How can a small helical protein grip a surface where oily side chains lie among positive charges and loops with exposed backbone? That was the problem posed by this site on a GntR C-terminal domain-containing protein from Alphaproteobacteria.

The target sequence: MNPRNFCFEYRIGIEGEAAAAAARYRTETDIARLKKAMSDLEKLHQASQFSFEVDFEFHLSVARATHNNFFLSCLETMLPEIRSGMVLAIAPSGLSAEMKGMAIRQQHLAVFNAIERHDDAGARHAMRMHLSRCSQSTRHWDGAGTALELDEQPY

The starting minibinder, 77 residues long: SVAERLKKAADDLEAASTLAELMNTAYNLGNVVDDTRIEIRDAKARGDEEAKRRLKKVLRRAIELWPESYDRIQAMN

A model of the two together, with the target as the first chain:
């Protein structure tokens, strides 16, 4: 059983409902902003670069699309804790850099497609799944294979 | 090559002074660890012992450095 990560537990609840609200209330300007956030992240990854602000902008854009400032304010208050947890999400995972980027892109796209089509239940589910997978990925840093595959011990 | 990427990431870690620089370095070090593990598995599968030895040195160094980047980020964050 994995230890509780209370920051991800909180985010799953809040951002799941933010995605549902975004699906209900988004404008076309919100859709354009979400597309830009996904495109900017893709460009950053293709350049082998990382920026927390670019990486998290998709989540902030979902909160903005709710048109309820409490969702955005909640996330902004928690930014230091979210940033700290994201460091573990970029830790060694056992997947290639390309595979990790592809998985994030597919998960963001699932949230985006639900929001775009006004599917509030689908948006909630996709966001909750995305964050659950991000939380699970932090286990791979010292996974079962790391110590066994690092050293050829002299015998 | 992962060896060149390791060298650059190690230099970046030494030079890093901001949270953004540290996080970018941790990202690249983590990618070096993961991609080097994959190259080792490929070298093992084809029986290339020289490549495997070379790559294991890269991997060991990258894994030694990554926790330093993590600790500095958490201290600054």
């Amino acid at each position: 059983m994995n230890p509780r990560n209370f920051c991800f537990e909180y985010r799953i609840g809040i951002e799941g409902e933010a995605a549902a609200a975004a699906a209900r209330y988004r404008t076309e300007t919100d859709i354009a902003r979400l597309k830009k956030a996904m495109s900017d992240l893709e460009k950053l990854h293709q350049a082998s670069q990382f920026s927390f602000e670019v990486d998290f902008e998709f989540h902030l854009s979902v909160a903005r699309a709710t048109h309820n400032n409490f969702f955005l304010s909640c996330l902004e208050t928690m930014l230091p804790e979210i940033r700290s947890g994201m460091v573990l999400a970029i830790a060694p995972s056992g997947l290639s850099a390309e595979m990790k980027g592809m998985a994030i892109r597919q998960q963001h796209l699932a949230v985006f497609n639900a929001i775009e089509r006004h599917d509030d239940a689908g948006a909630r589910h996709a966001m909750r799944m995305h964050l659950s997978r991000c939380s699970q990925s932090t286990r791979h840093w010292d996974g079962a294979g790391t110590a066994l595959e690092l050293d050829e011990q002299p015998y | 090559s992962v060896a060149e990427r390791l060298k650059k990431a190690a230099d970046d870690l030494e030079a890093a002074s901001t949270l953004a620089e540290l996080m970018n370095t941790a990202y690249n070090l983590g990618n070096v660890v993961d991609d080097t593990r994959i190259e080792i598995r490929d070298a093992k599968a084809r029986g290339d012992e020289e490549a495997k030895r070379r790559l294991k040195k890269v991997l060991r160094r990258a894994i030694e450095l990554w926790p330093e980047s993590y600790d500095r980020i958490q201290a600054m964050n």

Every structure and binding outcome here was computed, and none was measured in an assay. Each step changed the best binder so far, called the parent. Throughout, the changed residues belong to the binder and their contact partners to the target.

The first step combined M23E, A26H and R37Q on helix 2. M23 had rested against target F50, F52 and R83, A26 had grazed I90, and R37 had touched T146. Predicted affinity increased, and this became the parent. E23 formed a salt bridge with R83, H26 packed against I90, and Q37 hydrogen-bonded to T146 and E149. Charge pairing and fuller packing may both have helped.

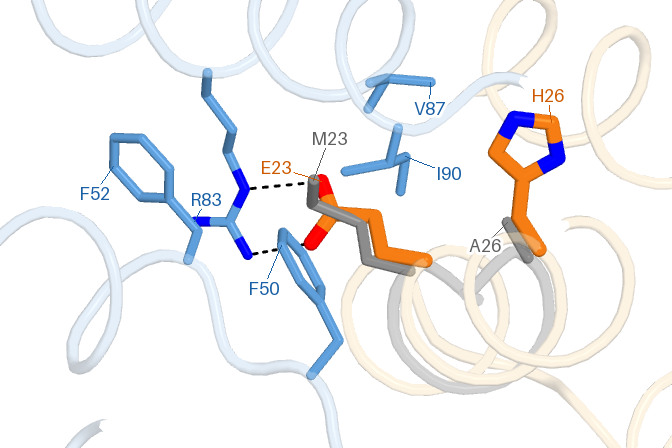
M23E and A26H, with old side chains gray, new ones orange, and target F50, F52, R83, V87 and I90 blue. In every panel, a dashed line is a polar contact in that particular model; the description keeps to bonds found in a majority of the models.

Next came G30S, at a helix 2 glycine that only brushed target P92 and K100. The calculation favored it, and it was kept. Serine met I90 and A91 and hydrogen-bonded to the A91 backbone, suggesting that a small polar group suited the space beside this loop.

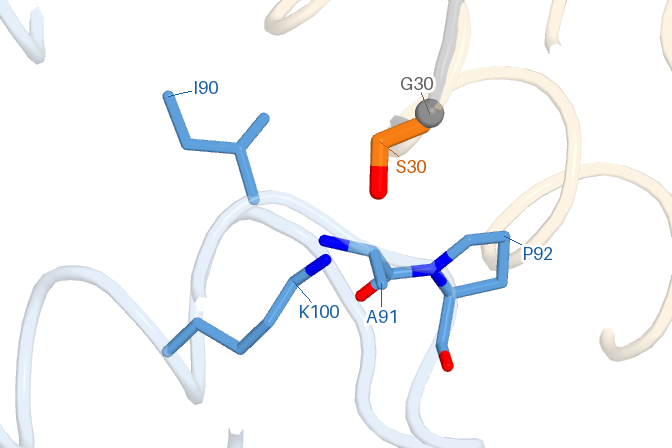
G30S beside target I90, A91, P92 and K100.

Y27W enlarged a ring that lay against target Q49, F50 and I90. Predicted affinity was essentially unchanged, so the parent stayed. Tryptophan also reached H45 and S48, but the wider contact brought no evident benefit.

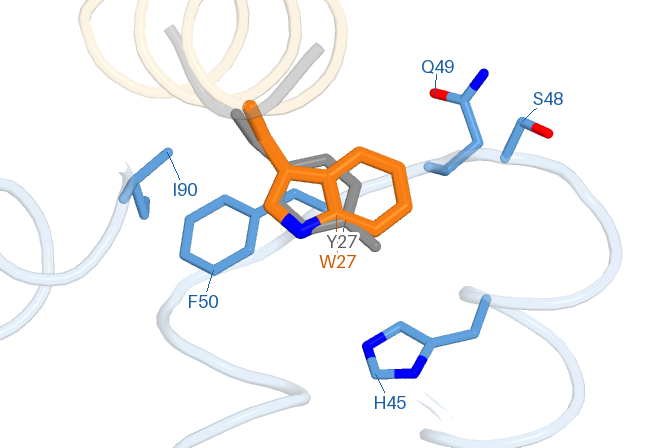
Y27W among target H45, S48, Q49, F50 and I90.

Y27F was then joined by I63Y and W66M on helix 3, where I63 had touched target W141, T146 and A147, and W66 had covered A91, P92 and W141. The calculation disfavored this set. F27 kept the tyrosine's partners, but Y63 moved to L148 and M66 lost A91, so poorer helix 3 packing was a plausible cause.

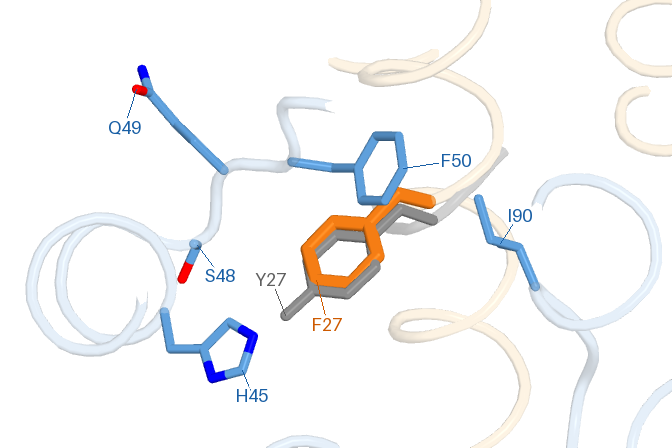
Y27F with target Q49, F50 and I90.

The fifth step made A20V, H26N and D34K. A20 had skimmed target R83 and H26 had held I90, while D34 had bonded to the S93 and G94 backbone and paired with K100. Predicted affinity fell sharply, and the binder could not be placed reliably. Lysine may have been repelled by K100, although the other changes could have contributed.

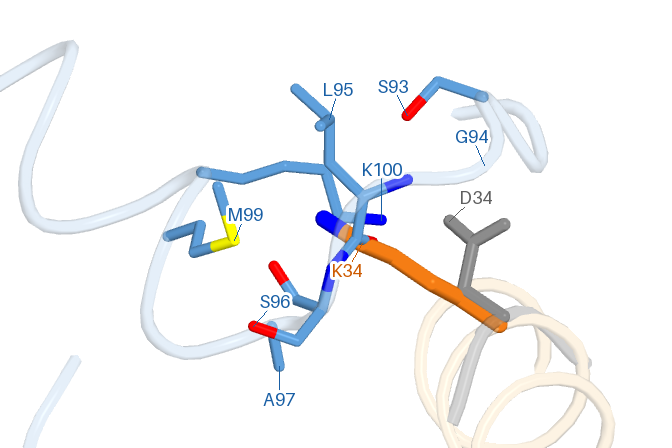
D34K laid onto the parent's pose, near target S93, G94 and K100.

Y27W returned, now with I38V and I73V, which shortened side chains touching target S96 and V87, respectively. The trio was predicted to stabilize the complex and was carried forward. W27 again added H45 and S48, V38 kept S96, and V73 drew back from V87. Because tryptophan alone had been neutral, the gain presumably depended on one or both valines, though their own contacts did not explain it.

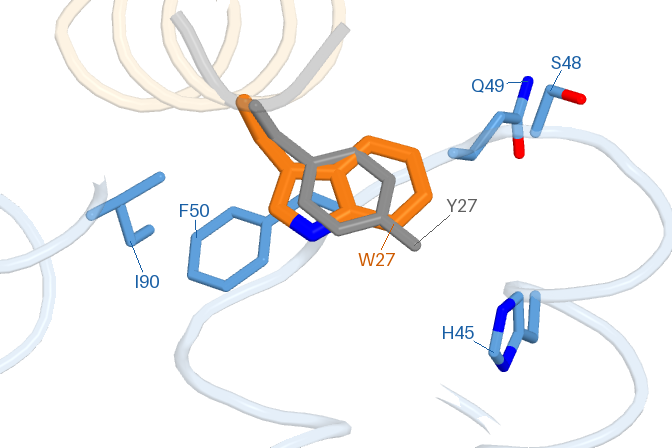
Y27W against target H45, S48, Q49, F50 and I90.

D34E added a single methylene to the aspartate that engaged target P92 through L95 and K100. It was strongly disfavored by the calculation. Glutamate still bonded to the loop backbone but lost the K100 salt bridge and the bond to the S93 side chain. With charge unchanged, the carboxylate's exact reach appeared to matter.

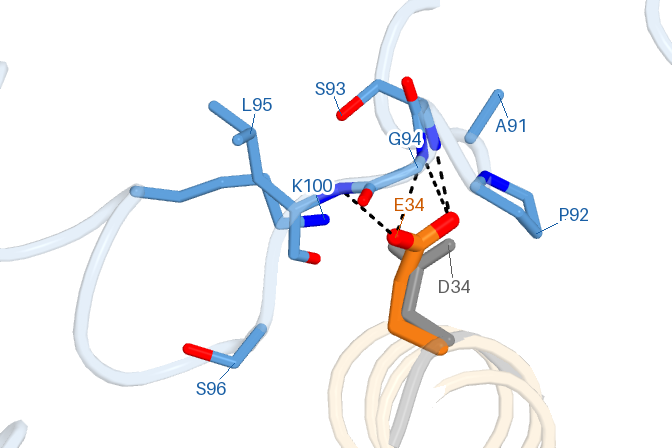
D34E beside target P92, S93, G94, L95 and K100.

E23A, D34H and L59I followed. The two acids had paired with target R83 and K100, and L59 had leaned on T146 and L150. These changes were expected to reduce affinity greatly, and no dependable arrangement emerged. Removing both salt bridges offered a likely explanation.

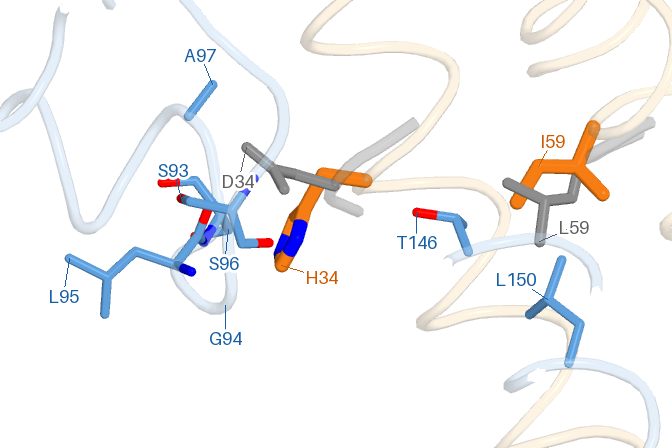
D34H and L59I with target S93, G94, T146 and L150.

The ninth step introduced W27H, S30M and I63W. W27 had spanned the target patch around F50 and I90, S30 had met A91, and I63 had met T146. Predicted affinity decreased steeply, leaving the binder's position uncertain. The larger residues at 30 and 63 might have crowded the interface, but there were no trustworthy contacts to check.

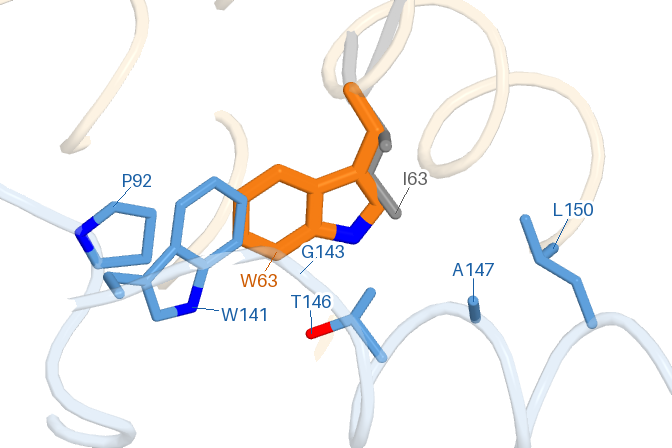
I63W superimposed on the parent's pose, near target W141, T146 and A147.

Then came H26Q, N31Q and Q74F. H26 had bonded to the target's I90 backbone and N31 to K100, while Q74 had touched L88. The set was predicted to destabilize the complex markedly. Both new glutamines made packing contacts without those hydrogen bonds, and F74 turned to R4. The lost polar interactions may have been the cost.

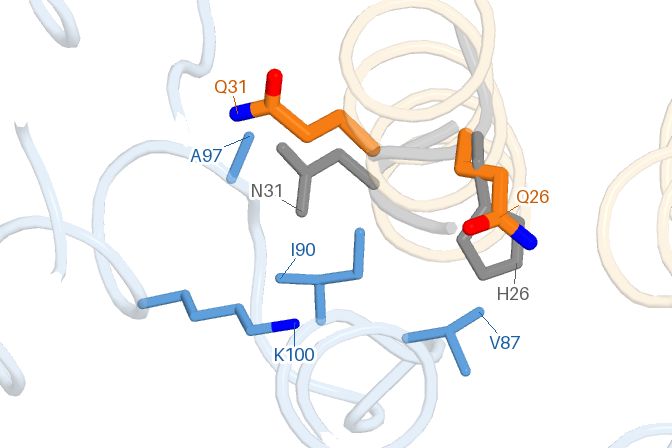
H26Q and N31Q with target V87, I90, A97 and K100.

A20D, N28K and V38T altered a glancing contact with target R83, a hydrogen bond to the S48 backbone, and packing against S96, respectively. Predicted affinity decreased. D20 gained a salt bridge to R83 but sat near the like charge of E53, while K28 and T38 made only faint contact. Repulsion and looser contacts probably outweighed the new pairing.

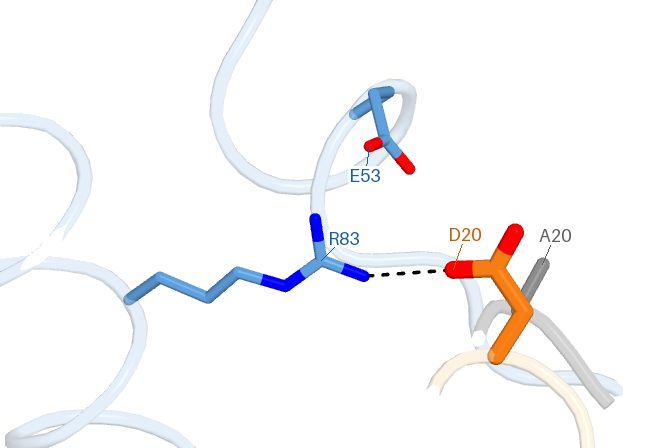
A20D near target E53 and R83.

The twelfth step made E23R, Q37E and K44R. E23 had paired with target R83, Q37 had bonded to T146, and K44 had scarcely reached E152. The calculation heavily disfavored the result and gave no credible placement. Like charges may have been responsible, with R23 facing target R83 and E37 near target E149.

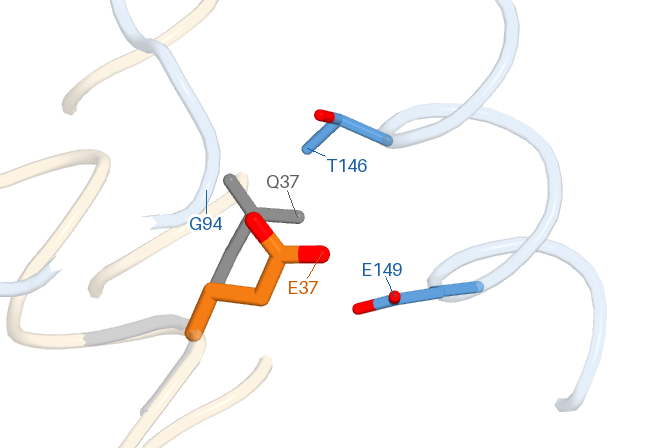
Q37E laid onto the parent's pose, with target G94, T146 and E149.

N24T, D35E and R60M came next. N24 and D35 had bonded to the target backbone at F50 and A97, and R60 had touched L150. A large decrease in predicted affinity followed. M60 found A147, but T24 and E35 lost their backbone bonds, suggesting again that polar side chains needed a particular length.

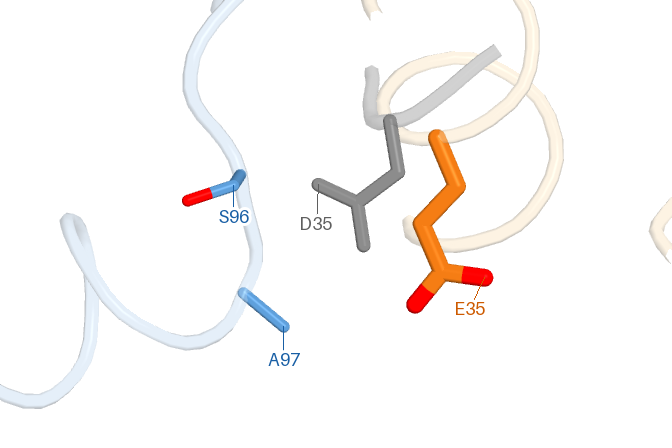
D35E beside target S96 and A97.

E23Y, H26Y and Y70I replaced the partners of target R83, I90 and L88. This combination was expected to reduce affinity substantially. Both new tyrosines packed against V87 and found backbone hydrogen bonds, yet the R83 salt bridge vanished and I70 made no lasting contact. Added aromatic surface apparently could not cover the losses.

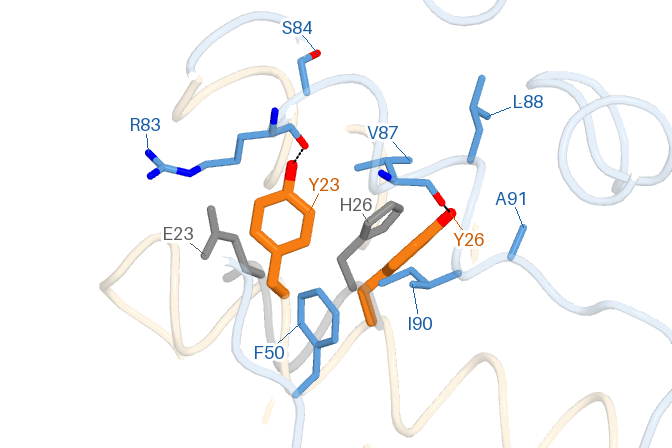
E23Y and H26Y among target F50, R83, V87 and I90.

Another step combined N28Q, P67K and V73I. N28 had bonded to the target's S48 backbone, P67 had lacked a steady partner, and V73 had grazed V87 and L88. The changes were expected to enhance affinity, and this became the parent. Q28 kept its bond, K67 brushed W141, and the restored I73 regained packing with V87. Binder W27 also reached target K100 and I104, so the benefit may have been spread across the interface.

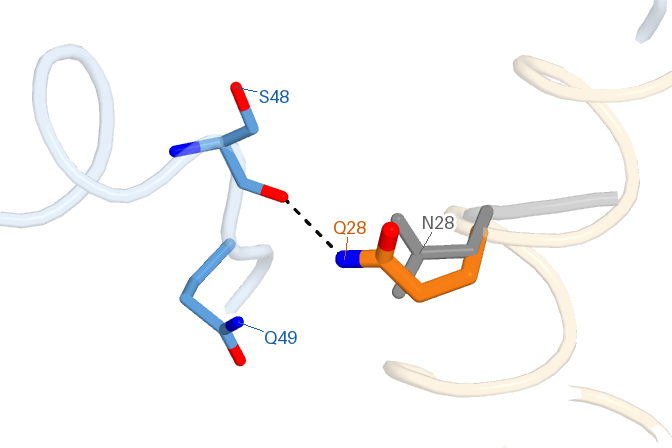
N28Q beside target S48 and Q49.

Q28E, D34S and R41W changed residues bonded to the target backbone: Q28 at S48, D34 at S93 and G94, and R41 at G94. Predicted affinity dropped far below the parent's. The binder shifted, E28 lost steady contact, S34 kept only the S93 backbone bond, and W41 moved to E152 and Q153. A loosened hold on the loop probably contributed.

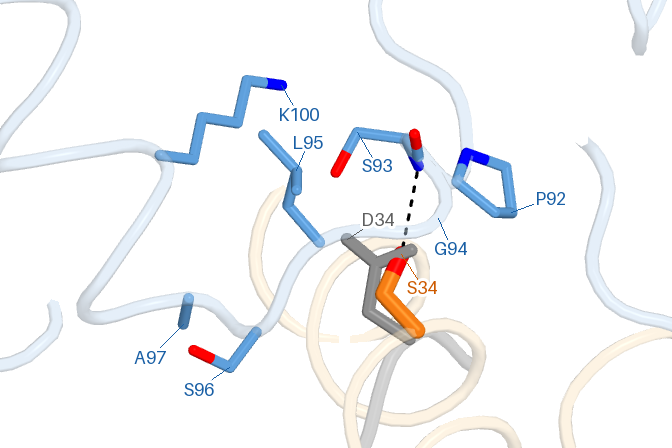
D34S with target P92, S93, G94 and K100.

The best design therefore came from the fifteenth step, and the calculation favored it far above the start. It carried M23E, A26H, Y27W, N28Q, G30S, R37Q, I38V and P67K, and its interface was modelled with confidence.

Its sequence: SVAERLKKAADDLEAASTLAELENTHWQLSNVVDDTQVEIRDAKARGDEEAKRRLKKVLRRAIELWKESYDRIQAMN

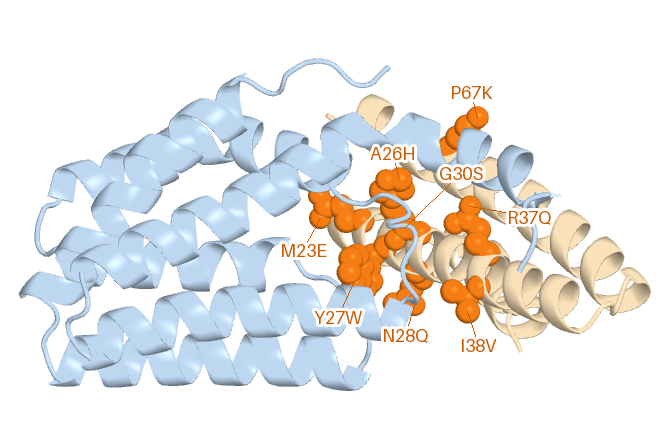
The whole final complex, with the target pale blue, the binder pale orange, and side chains differing from the start as orange spheres.

The predictions favored a binder whose helix 2 matched the target's charges and exposed backbone. The clearest preferences, each isolated by a single change, were aspartate over glutamate at 34, facing target S93, G94 and K100, and serine over glycine at 30. Grouped changes supported glutamate at 23 opposite target R83, and hydrogen bonding from binder N24, H26, Q28, N31 and D35. Packing came from an aromatic ring at 27 against target F50 and I90, from binder W66 against P92 and W141, and from binder Y70 and I73 around V87. The calculation disfavored designs that replaced D34, brought like charges together, or traded well-placed polar contacts for bulk.